# Mutating a nanobody against a 2'-5' RNA ligase family protein

The target was a 2'-5' RNA ligase family protein from Balneolaceae.

Target sequence: MVREALMEKPINEKALVYQFLIVFNLPKWVDKYIVQLKEEFADEFGSFPSRESKPHITIAQFTYWIQDQDTILLLLQNDLYRFKPLQIHLNGYDSFSWNNKVIYIHVDQSEDLQRLRAPFNHIKQLYNYKAEDFFIVKNPHVTIARGLQEDVFEKAKKVYLPRQYRSSFIKSKLKVLRREVIDE

Starting nanobody, numbered sequentially: QVQLQESGGGLVQAGGSLRLSCAASGRINDRYRVGWYRQAPGKERELVATILGPDFTTYADSVRGRFTIARDNAKNTVYLQMNSLNPEDTAVYYCNALERPRRRRYSDQYWGQGTQVTVSS

Structure prediction before any mutation:
Amino acid sequence: MVREALMEKPINEKALVYQFLIVFNLPKWVDKYIVQLKEEFADEFGSFPSRESKPHITIAQFTYWIQDQDTILLLLQNDLYRFKPLQIHLNGYDSFSWNNKVIYIHVDQSEDLQRLRAPFNHIKQLYNYKAEDFFIVKNPHVTIARGLQEDVFEKAKKVYLPRQYRSSFIKSKLKVLRREVIDE
Amino acid sequence: QVQLQESGGGLVQAGGSLRLSCAASGRINDRYRVGWYRQAPGKERELVATILGPDFTTYADSVRGRFTIARDNAKNTVYLQMNSLNPEDTAVYYCNALERPRRRRYSDQYWGQGTQVTVSS
Repeated sequence: MVREALMEKPINEKALVYQFLIVFNLPKWVDKYIVQLKEEFADEFGSFPSRESKPHITIAQFTYWIQDQDTILLLLQNDLYRFKPLQIHLNGYDSFSWNNKVIYIHVDQSEDLQRLRAPFNHIKQLYNYKAEDFFIVKNPHVTIARGLQEDVFEKAKKVYLPRQYRSSFIKSKLKVLRREVIDE
Repeated sequence: QVQLQESGGGLVQAGGSLRLSCAASGRINDRYRVGWYRQAPGKERELVATILGPDFTTYADSVRGRFTIARDNAKNTVYLQMNSLNPEDTAVYYCNALERPRRRRYSDQYWGQGTQVTVSS
């Protein structure tokens, strides 16, 4: 039996892709408030896809090769080193229904929050991403419930949108969440 | 589908230079991240350098300042210029291409056959 050279070449294989979410986590008292809202929502309307997820504010989300995550995360960290702690203002309840039906806590716009987009735009352009593969959130928010059926969504809006809530806090660090991409 | 061919390896004295080439059968300039990896006998394969787009590059600490990755769009080829070589750089060098990550569970990934670099003292 003739043996090939002892050096084994790599085998072509597909690279696993994850969805990365760049988020602010929430202070404990805000986290508890949102968790309580999720439980109240579930008690009245039934369970929903985001019930068990930790509350957060998504700033951007994008797909990337998990095997190479250190490269893009280091680039992002280097671009963000100049940002100072910023004030987050939570202000009331709202909803949207453009791609799925969501009830959420509103985050006020600010110049500091808008400036936070520049590093993500830079990465998006550098990697030549299509818009659907790198999404920079224009209207940051704290999700209460998402993926709602139309009838539940309309009823829930009547319950939640009239409510008031205000909170503010400072954030100086972003957190990375990773999850598997689910093929459609 | 992409096929990758490395060339430019060989034997060189310590302190010398070599230029590796990775030629692609398909267009790789804006769809793929191209990387060079190396594997020495008895060691795990390690990332050496990457390039994405026209000039976004990264380097392993062990080669920073000595190696340069660059692309020639006209030739659909990525180069690794290796200067100030030392015996620790002796390895098989592999070219790798990762397709731009889209909203799918997997991206295509391709490897070349490898090219031997041997640095003698």

All structures and binding effects described here, however plausible, were computed rather than measured.

## Design 1: R33W+Y106W+Y110T

In the nanobody's CDR1, R33 lay against target W65 and formed a salt bridge with target D68. In CDR3, Y106 rested on target K14 and L16, while Y110 grazed target N12.

Predicted affinity was far lower, and the starting sequence remained the parent. No reliable pose emerged. Tryptophan cannot replace arginine's charge, so the lost salt bridge was one possible cause.

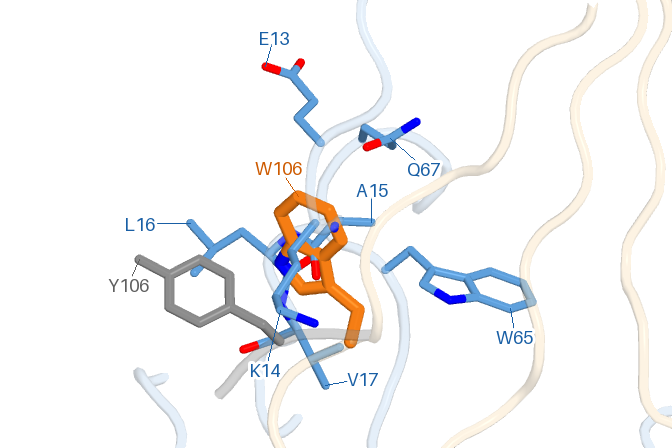
Y106W overlaid on the parent's pose, with the old side chain gray, the new one orange and target residues, including K14 and L16, blue. Dashes in these pictures mark polar contacts in a single prediction; the discussion ignores those that don't recur across predictions.

## Design 2: Y106W+Q109N+Y110L

Positions 106 and 110 changed again, now alongside Q109, which hydrogen-bonded to the backbone of target E13.

The modelled interface deteriorated sharply, leaving no dependable placement. The shorter asparagine may have failed to reach, or tryptophan may have fitted poorly against target K14 and L16.

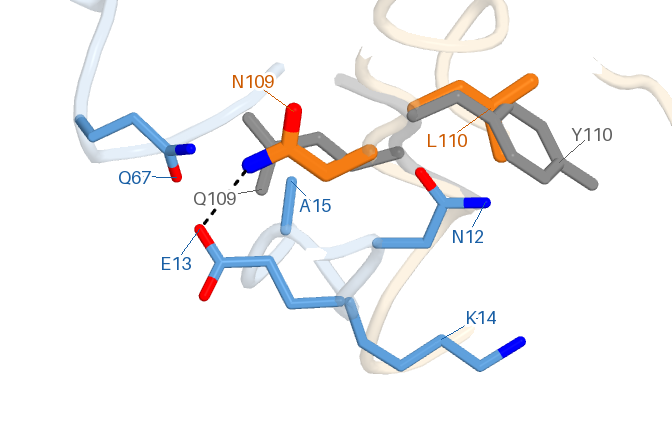
Q109N and Y110L beside target N12, E13 and Q67.

## Design 3: R100V+P101N+R105Y

In CDR3, R100 brushed the target, while P101 nestled among target V17, T63, Y64, W65 and Y129. R105 contacted target L16 and V17 and paired with target E180.

By the model, this design was much less likely to bind, and its pose was unresolved. Putting polar asparagine in an aromatic pocket and removing a salt bridge were both plausible costs.

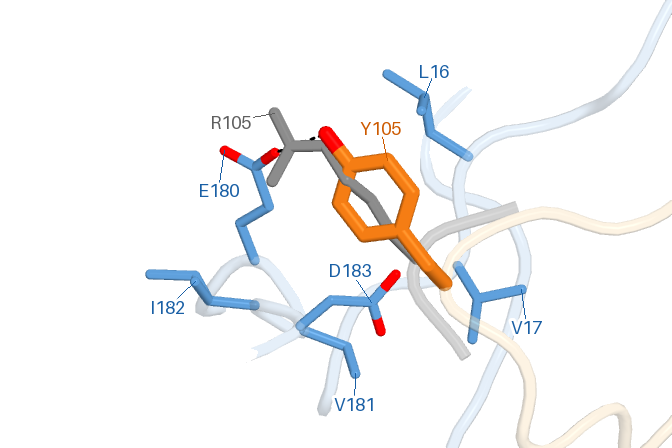
R105Y near target L16, V17 and E180.

## Design 4: F56M

F56, in CDR2, covered a largely hydrophobic patch formed by target T71, L75, L126 and Y127.

The modelled interaction got stronger, making this the new parent. M56 kept those contacts except T71. Elsewhere, binder D30 paired with target K130, and binder Y37 and L47 reached target D68, although CDR3 lost some contacts. Flexible methionine perhaps let the nanobody settle differently.

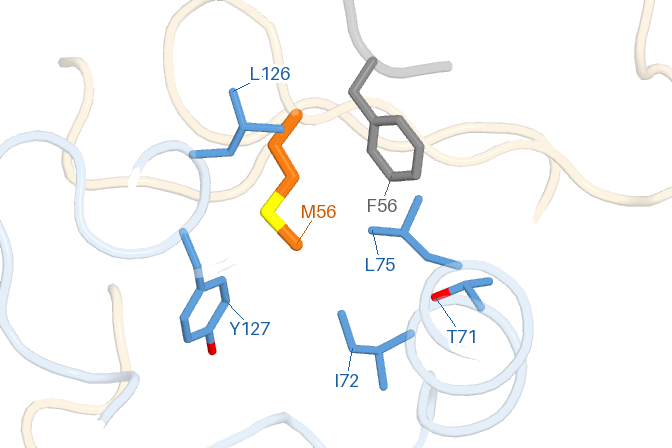
F56M against target L75, L126 and Y127.

## Design 5: D30W+R105Q+S107M

D30, in CDR1, touched target Y129 and formed the salt bridge to target K130. R105 and S107 paired backbone to backbone with target V17 and A15, respectively, and S107 also hydrogen-bonded to target W65.

Predicted affinity fell steeply, and the nanobody could not be placed with confidence. Beyond the lost charges, methionine may have crowded the closely paired backbones.

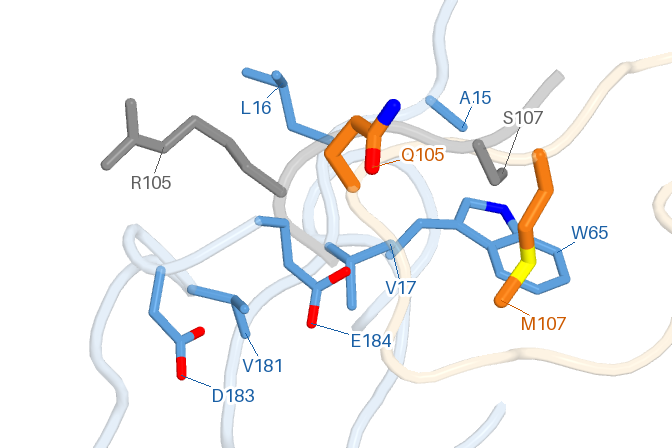
R105Q and S107M near target A15, V17 and W65.

## Design 6: L52M+T57I+T58S

Within CDR2, L52 leaned on target Y127, T57 skimmed target L75, and T58 met target T71.

Predicted affinity was essentially unchanged, so the parent stayed. M52 still reached target Y127, but I57 and S58 made no lasting contact. Binder P101 regained contacts with target T63 and Y64, possibly offsetting losses at target D68 and K130.

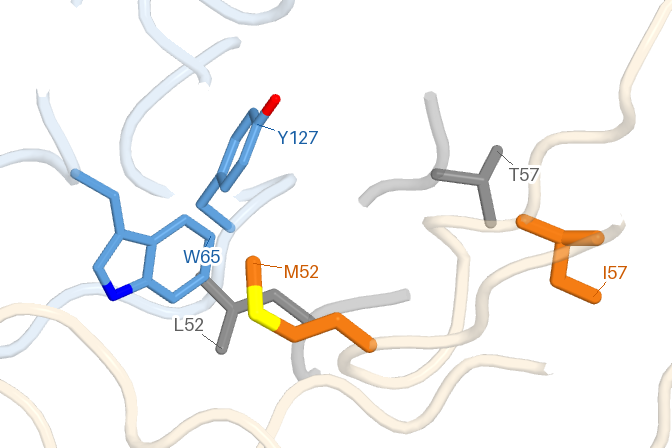
L52M and T57I with target W65 and Y127.

## Design 7: G53F+M56F+R102G

G53, in CDR2, scarcely reached target Y129, and M56 occupied the hydrophobic patch. The backbone of R102, in CDR3, hydrogen-bonded to target D133.

The modelled interface improved, and this design became the parent. F56 held the same patch, F53 only brushed target L126 and N128, and the G102 backbone bonded to target T63. Binder R100 gained a hydrogen bond to the backbone of target N128. The loops may have seated better, but no single mutation could be credited.

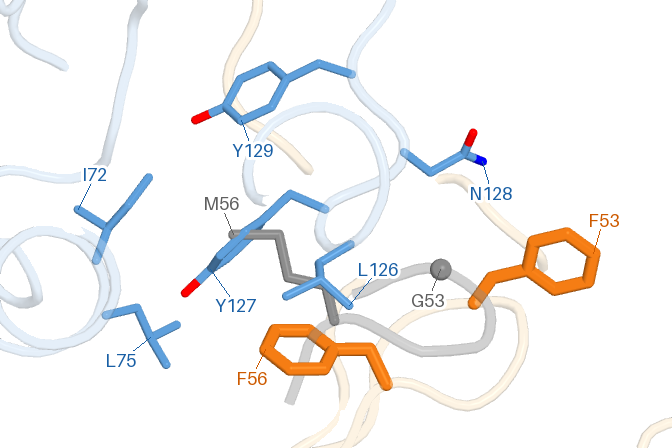
M56F and G53F near target L75, L126, Y127 and N128.

## Design 8: F53W+Y106I+Y110L

F53 lay at the edge of target L126 and N128. Y106 covered target K14 and L16, and Y110 now rested on target N12.

The modelled interaction became much weaker. W53 grazed target L126, I106 kept only target L16, and L110 made no steady contact. Binder E99 also lost its backbone bond to target W65. The aliphatic replacements probably covered this surface less well than the tyrosine rings.

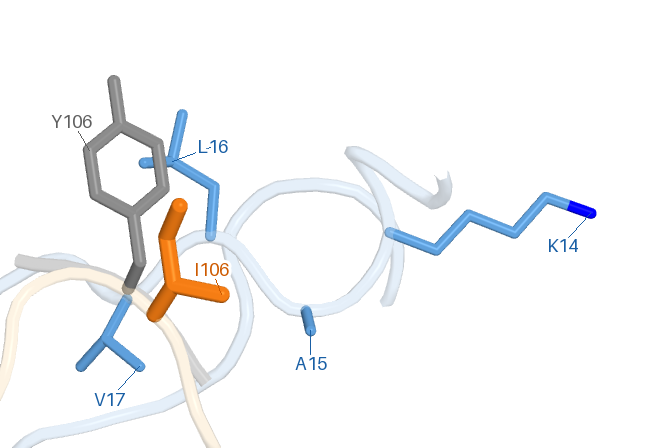
Y106I beside target K14 and L16.

## Design 9: N29D+L98A+G102R

N29, in CDR1, had no stable partner. In CDR3, L98 pressed against target W65, and G102 bonded to target T63.

The model made binding far less likely and offered no trustworthy pose. Since arginine had been tolerated at 102 earlier, suspicion fell on the lost leucine packing, though the new charge at 29 could have contributed.

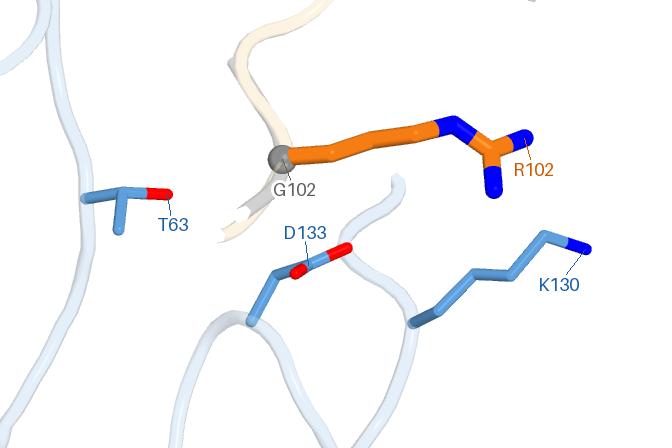
G102R near target T63, K130 and D133.

## Design 10: F53S+R104W+Y110N

F53 lightly touched target L126 and N128, R104 in CDR3 sat near the like-charged target K14, and Y110 lay on target N12.

Predicted affinity was much lower. All three replacements made only glancing contacts, W104 with target V17, V181 and D183. Any relief of charge repulsion was apparently outweighed, perhaps by the loss of aromatic packing.

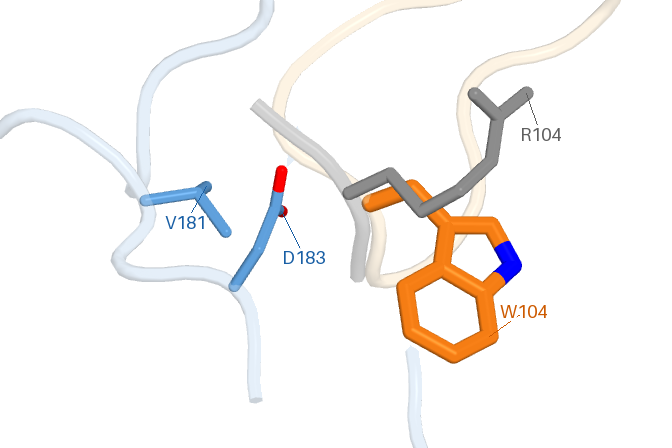
R104W beside target V181 and D183.

## Design 11: E99P+R100L+R104S

The E99 backbone bonded to target W65, R100 hydrogen-bonded to the backbone of target Y127 and N128, and R104 neighboured target K14.

A large deterioration of the modelled interface followed. P99 kept its bond, S104 made only faint contacts, and L100 settled against target Y64, Y127 and Y129. Leucine's side chain cannot donate hydrogen bonds, and its packing may not have compensated. Binder F56 also lost contact with target Y127.

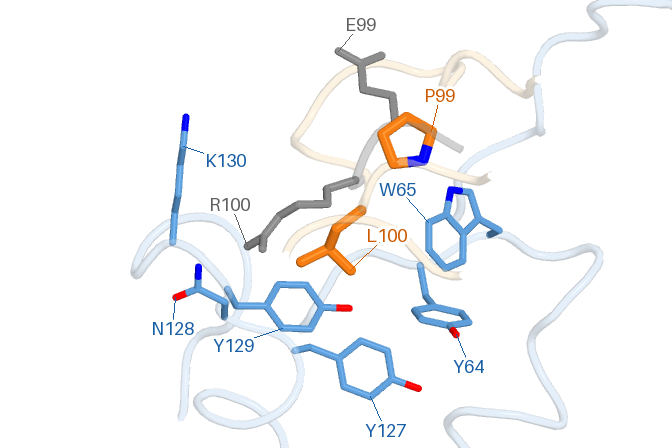
R100L and E99P among target W65, Y127, N128 and Y129.

## Design 12: R100G+P101D+G102L

R100 held the backbone of target Y127 and N128, P101 filled the pocket of target V17, T63, Y64 and W65, and G102 bonded to target T63.

The modelled interaction got weaker. G100 merely grazed target W65 and D101 disengaged, while L102 took over the pocket. That exchange suggested a preference for nonpolar occupants and may have limited the damage.

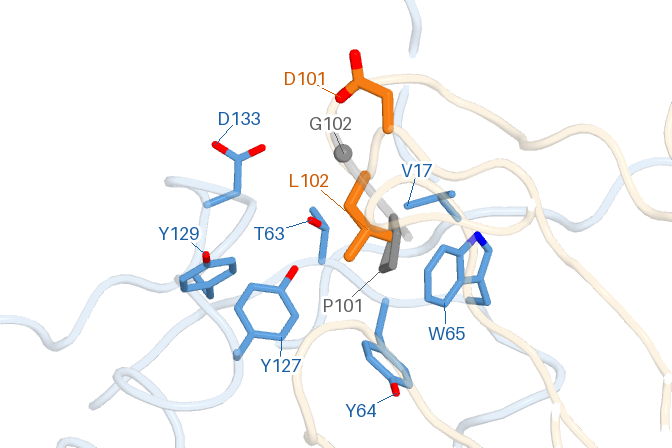
G102L and P101D near target V17, T63, Y64 and W65.

## Design 13: T57K+G102R+S107A

T57 had no persistent contact, and G102 bonded to target T63. S107 paired with the backbone of target A15 and hydrogen-bonded to target W65.

Predicted affinity was higher, and these mutations were carried forward. A107 preserved the backbone pairing, so the serine hydroxyl appeared dispensable. K57 found no steady partner and R102 touched only lightly, but the backbones of binder P101 and R103 regained bonds to target T63 and D133, respectively. Those bonds may have helped, though the contacts did not single out a mutation.

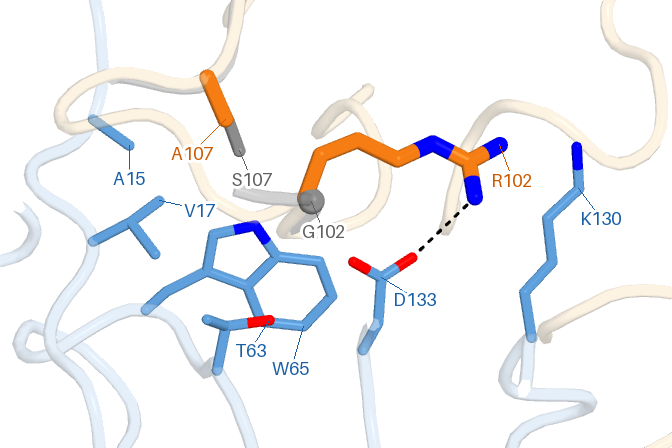
S107A and G102R with target A15, T63, W65 and D133.

## Design 14: I28V

I28, in CDR1, made no sustained contact with the target.

The modelled interaction stayed about as strong, and the parent was retained. V28 was similarly unengaged, which probably explained the small effect, although framework Q39 lost contact with target M7.

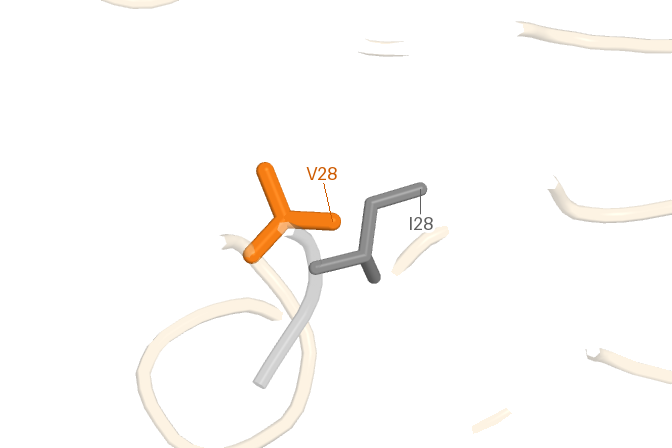
I28V, with no target residue close enough to draw.

## Design 15: F53S+T58H+R103N

F53 skimmed target N128, T58 rested on target T71, and R103 in CDR3 hydrogen-bonded to target E132 and D133.

This design was less likely to bind, by the model. S53 grazed target L126, and H58 lost target T71. N103 touched target T63 and kept the backbone bond to target D133, but not the bond to E132. Several modest losses may have added up.

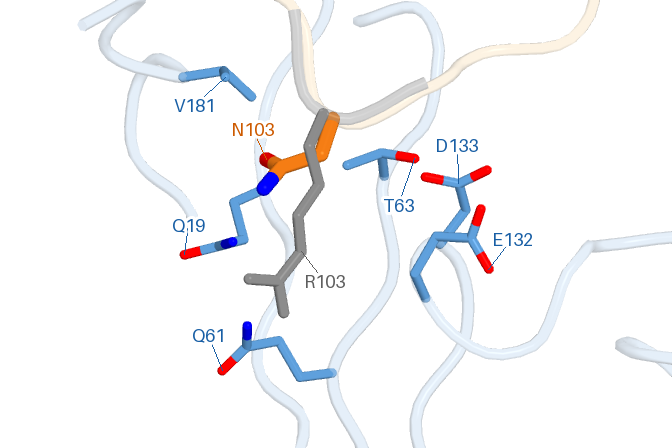
R103N near target T63, E132 and D133.

## Design 16: R104S+Y106F+Q109D

R104 brushed target V17, V181 and D183, and Y106 lay over target K14 and L16. Q109 hydrogen-bonded to target Q67 and the backbone of target E13.

The modelled interface deteriorated severely, with no credible pose. Aspartate is shorter than glutamine and lacks its donor group, a possible cause, although the other mutations could also have mattered.

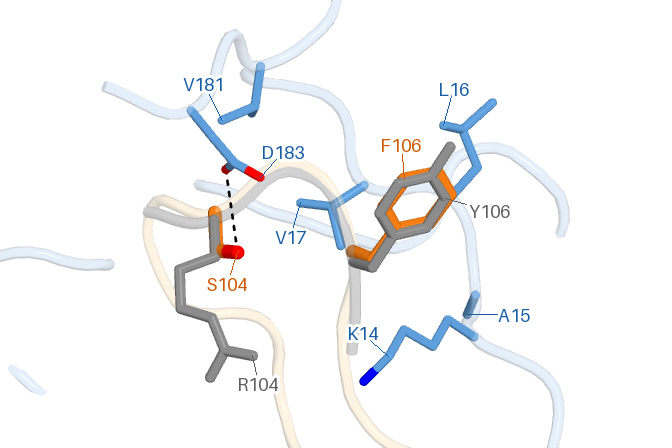
Y106F and R104S near target K14, L16 and V181.

## Design 17: L52F+L98F+P101K

L52 contacted target Y127, L98 contacted target W65, and P101 sat in the adjoining pocket.

Predicted affinity dropped far below the parent's, and the placement was uncertain. Charged lysine probably suited the pocket poorly, and the larger rings may have added crowding.

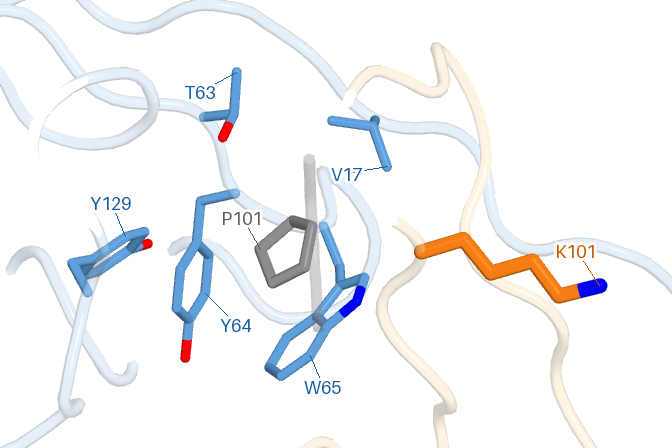
P101K overlaid on the parent's pose, among target V17, T63, Y64 and W65.

## The final design

Design 13 was the best overall, with much higher predicted affinity than the start. Because positions 56 and 102 had reverted, its net mutations were G53F+T57K+S107A.

Final sequence: QVQLQESGGGLVQAGGSLRLSCAASGRINDRYRVGWYRQAPGKERELVATILFPDFKTYADSVRGRFTIARDNAKNTVYLQMNSLNPEDTAVYYCNALERPRRRRYADQYWGQGTQVTVSS

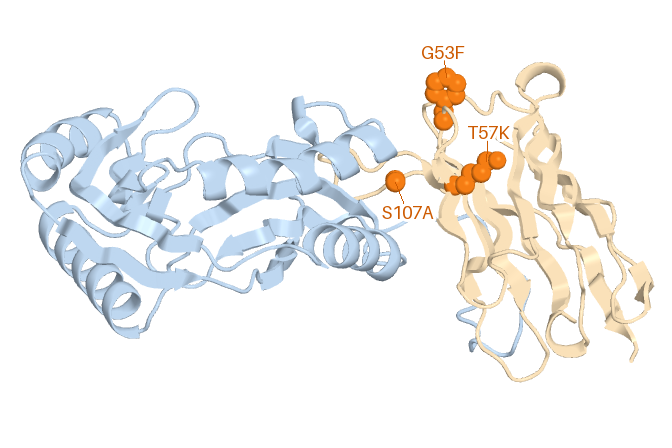
The final complex, with the target pale blue, the nanobody pale orange and side chains differing from the start as orange spheres.

## What the predictions favored

CDR3 carried most of the modelled interface. The predictions favored nonpolar binder L98 and P101 around target W65, a small residue at 107 where the backbones paired, and tyrosines at 106 and 110. Long hydrogen-bond donors at 100, 103 and 109 reached the target's backbone, while binder R33, R105 and D108 complemented target D68, E180 and K14, respectively.

In CDR2, hydrophobic residues at 52 and 56 suited the patch around target Y127, with methionine tolerated at either. Framework R45, Y94 and W111 gathered around target P10.

Most mutations came in groups, so these preferences remained inferences. On that evidence, the predictions argued against polar or charged residues at binder position 101, bulk at 107, and trading hydrogen bonds or salt bridges for extra hydrophobic surface.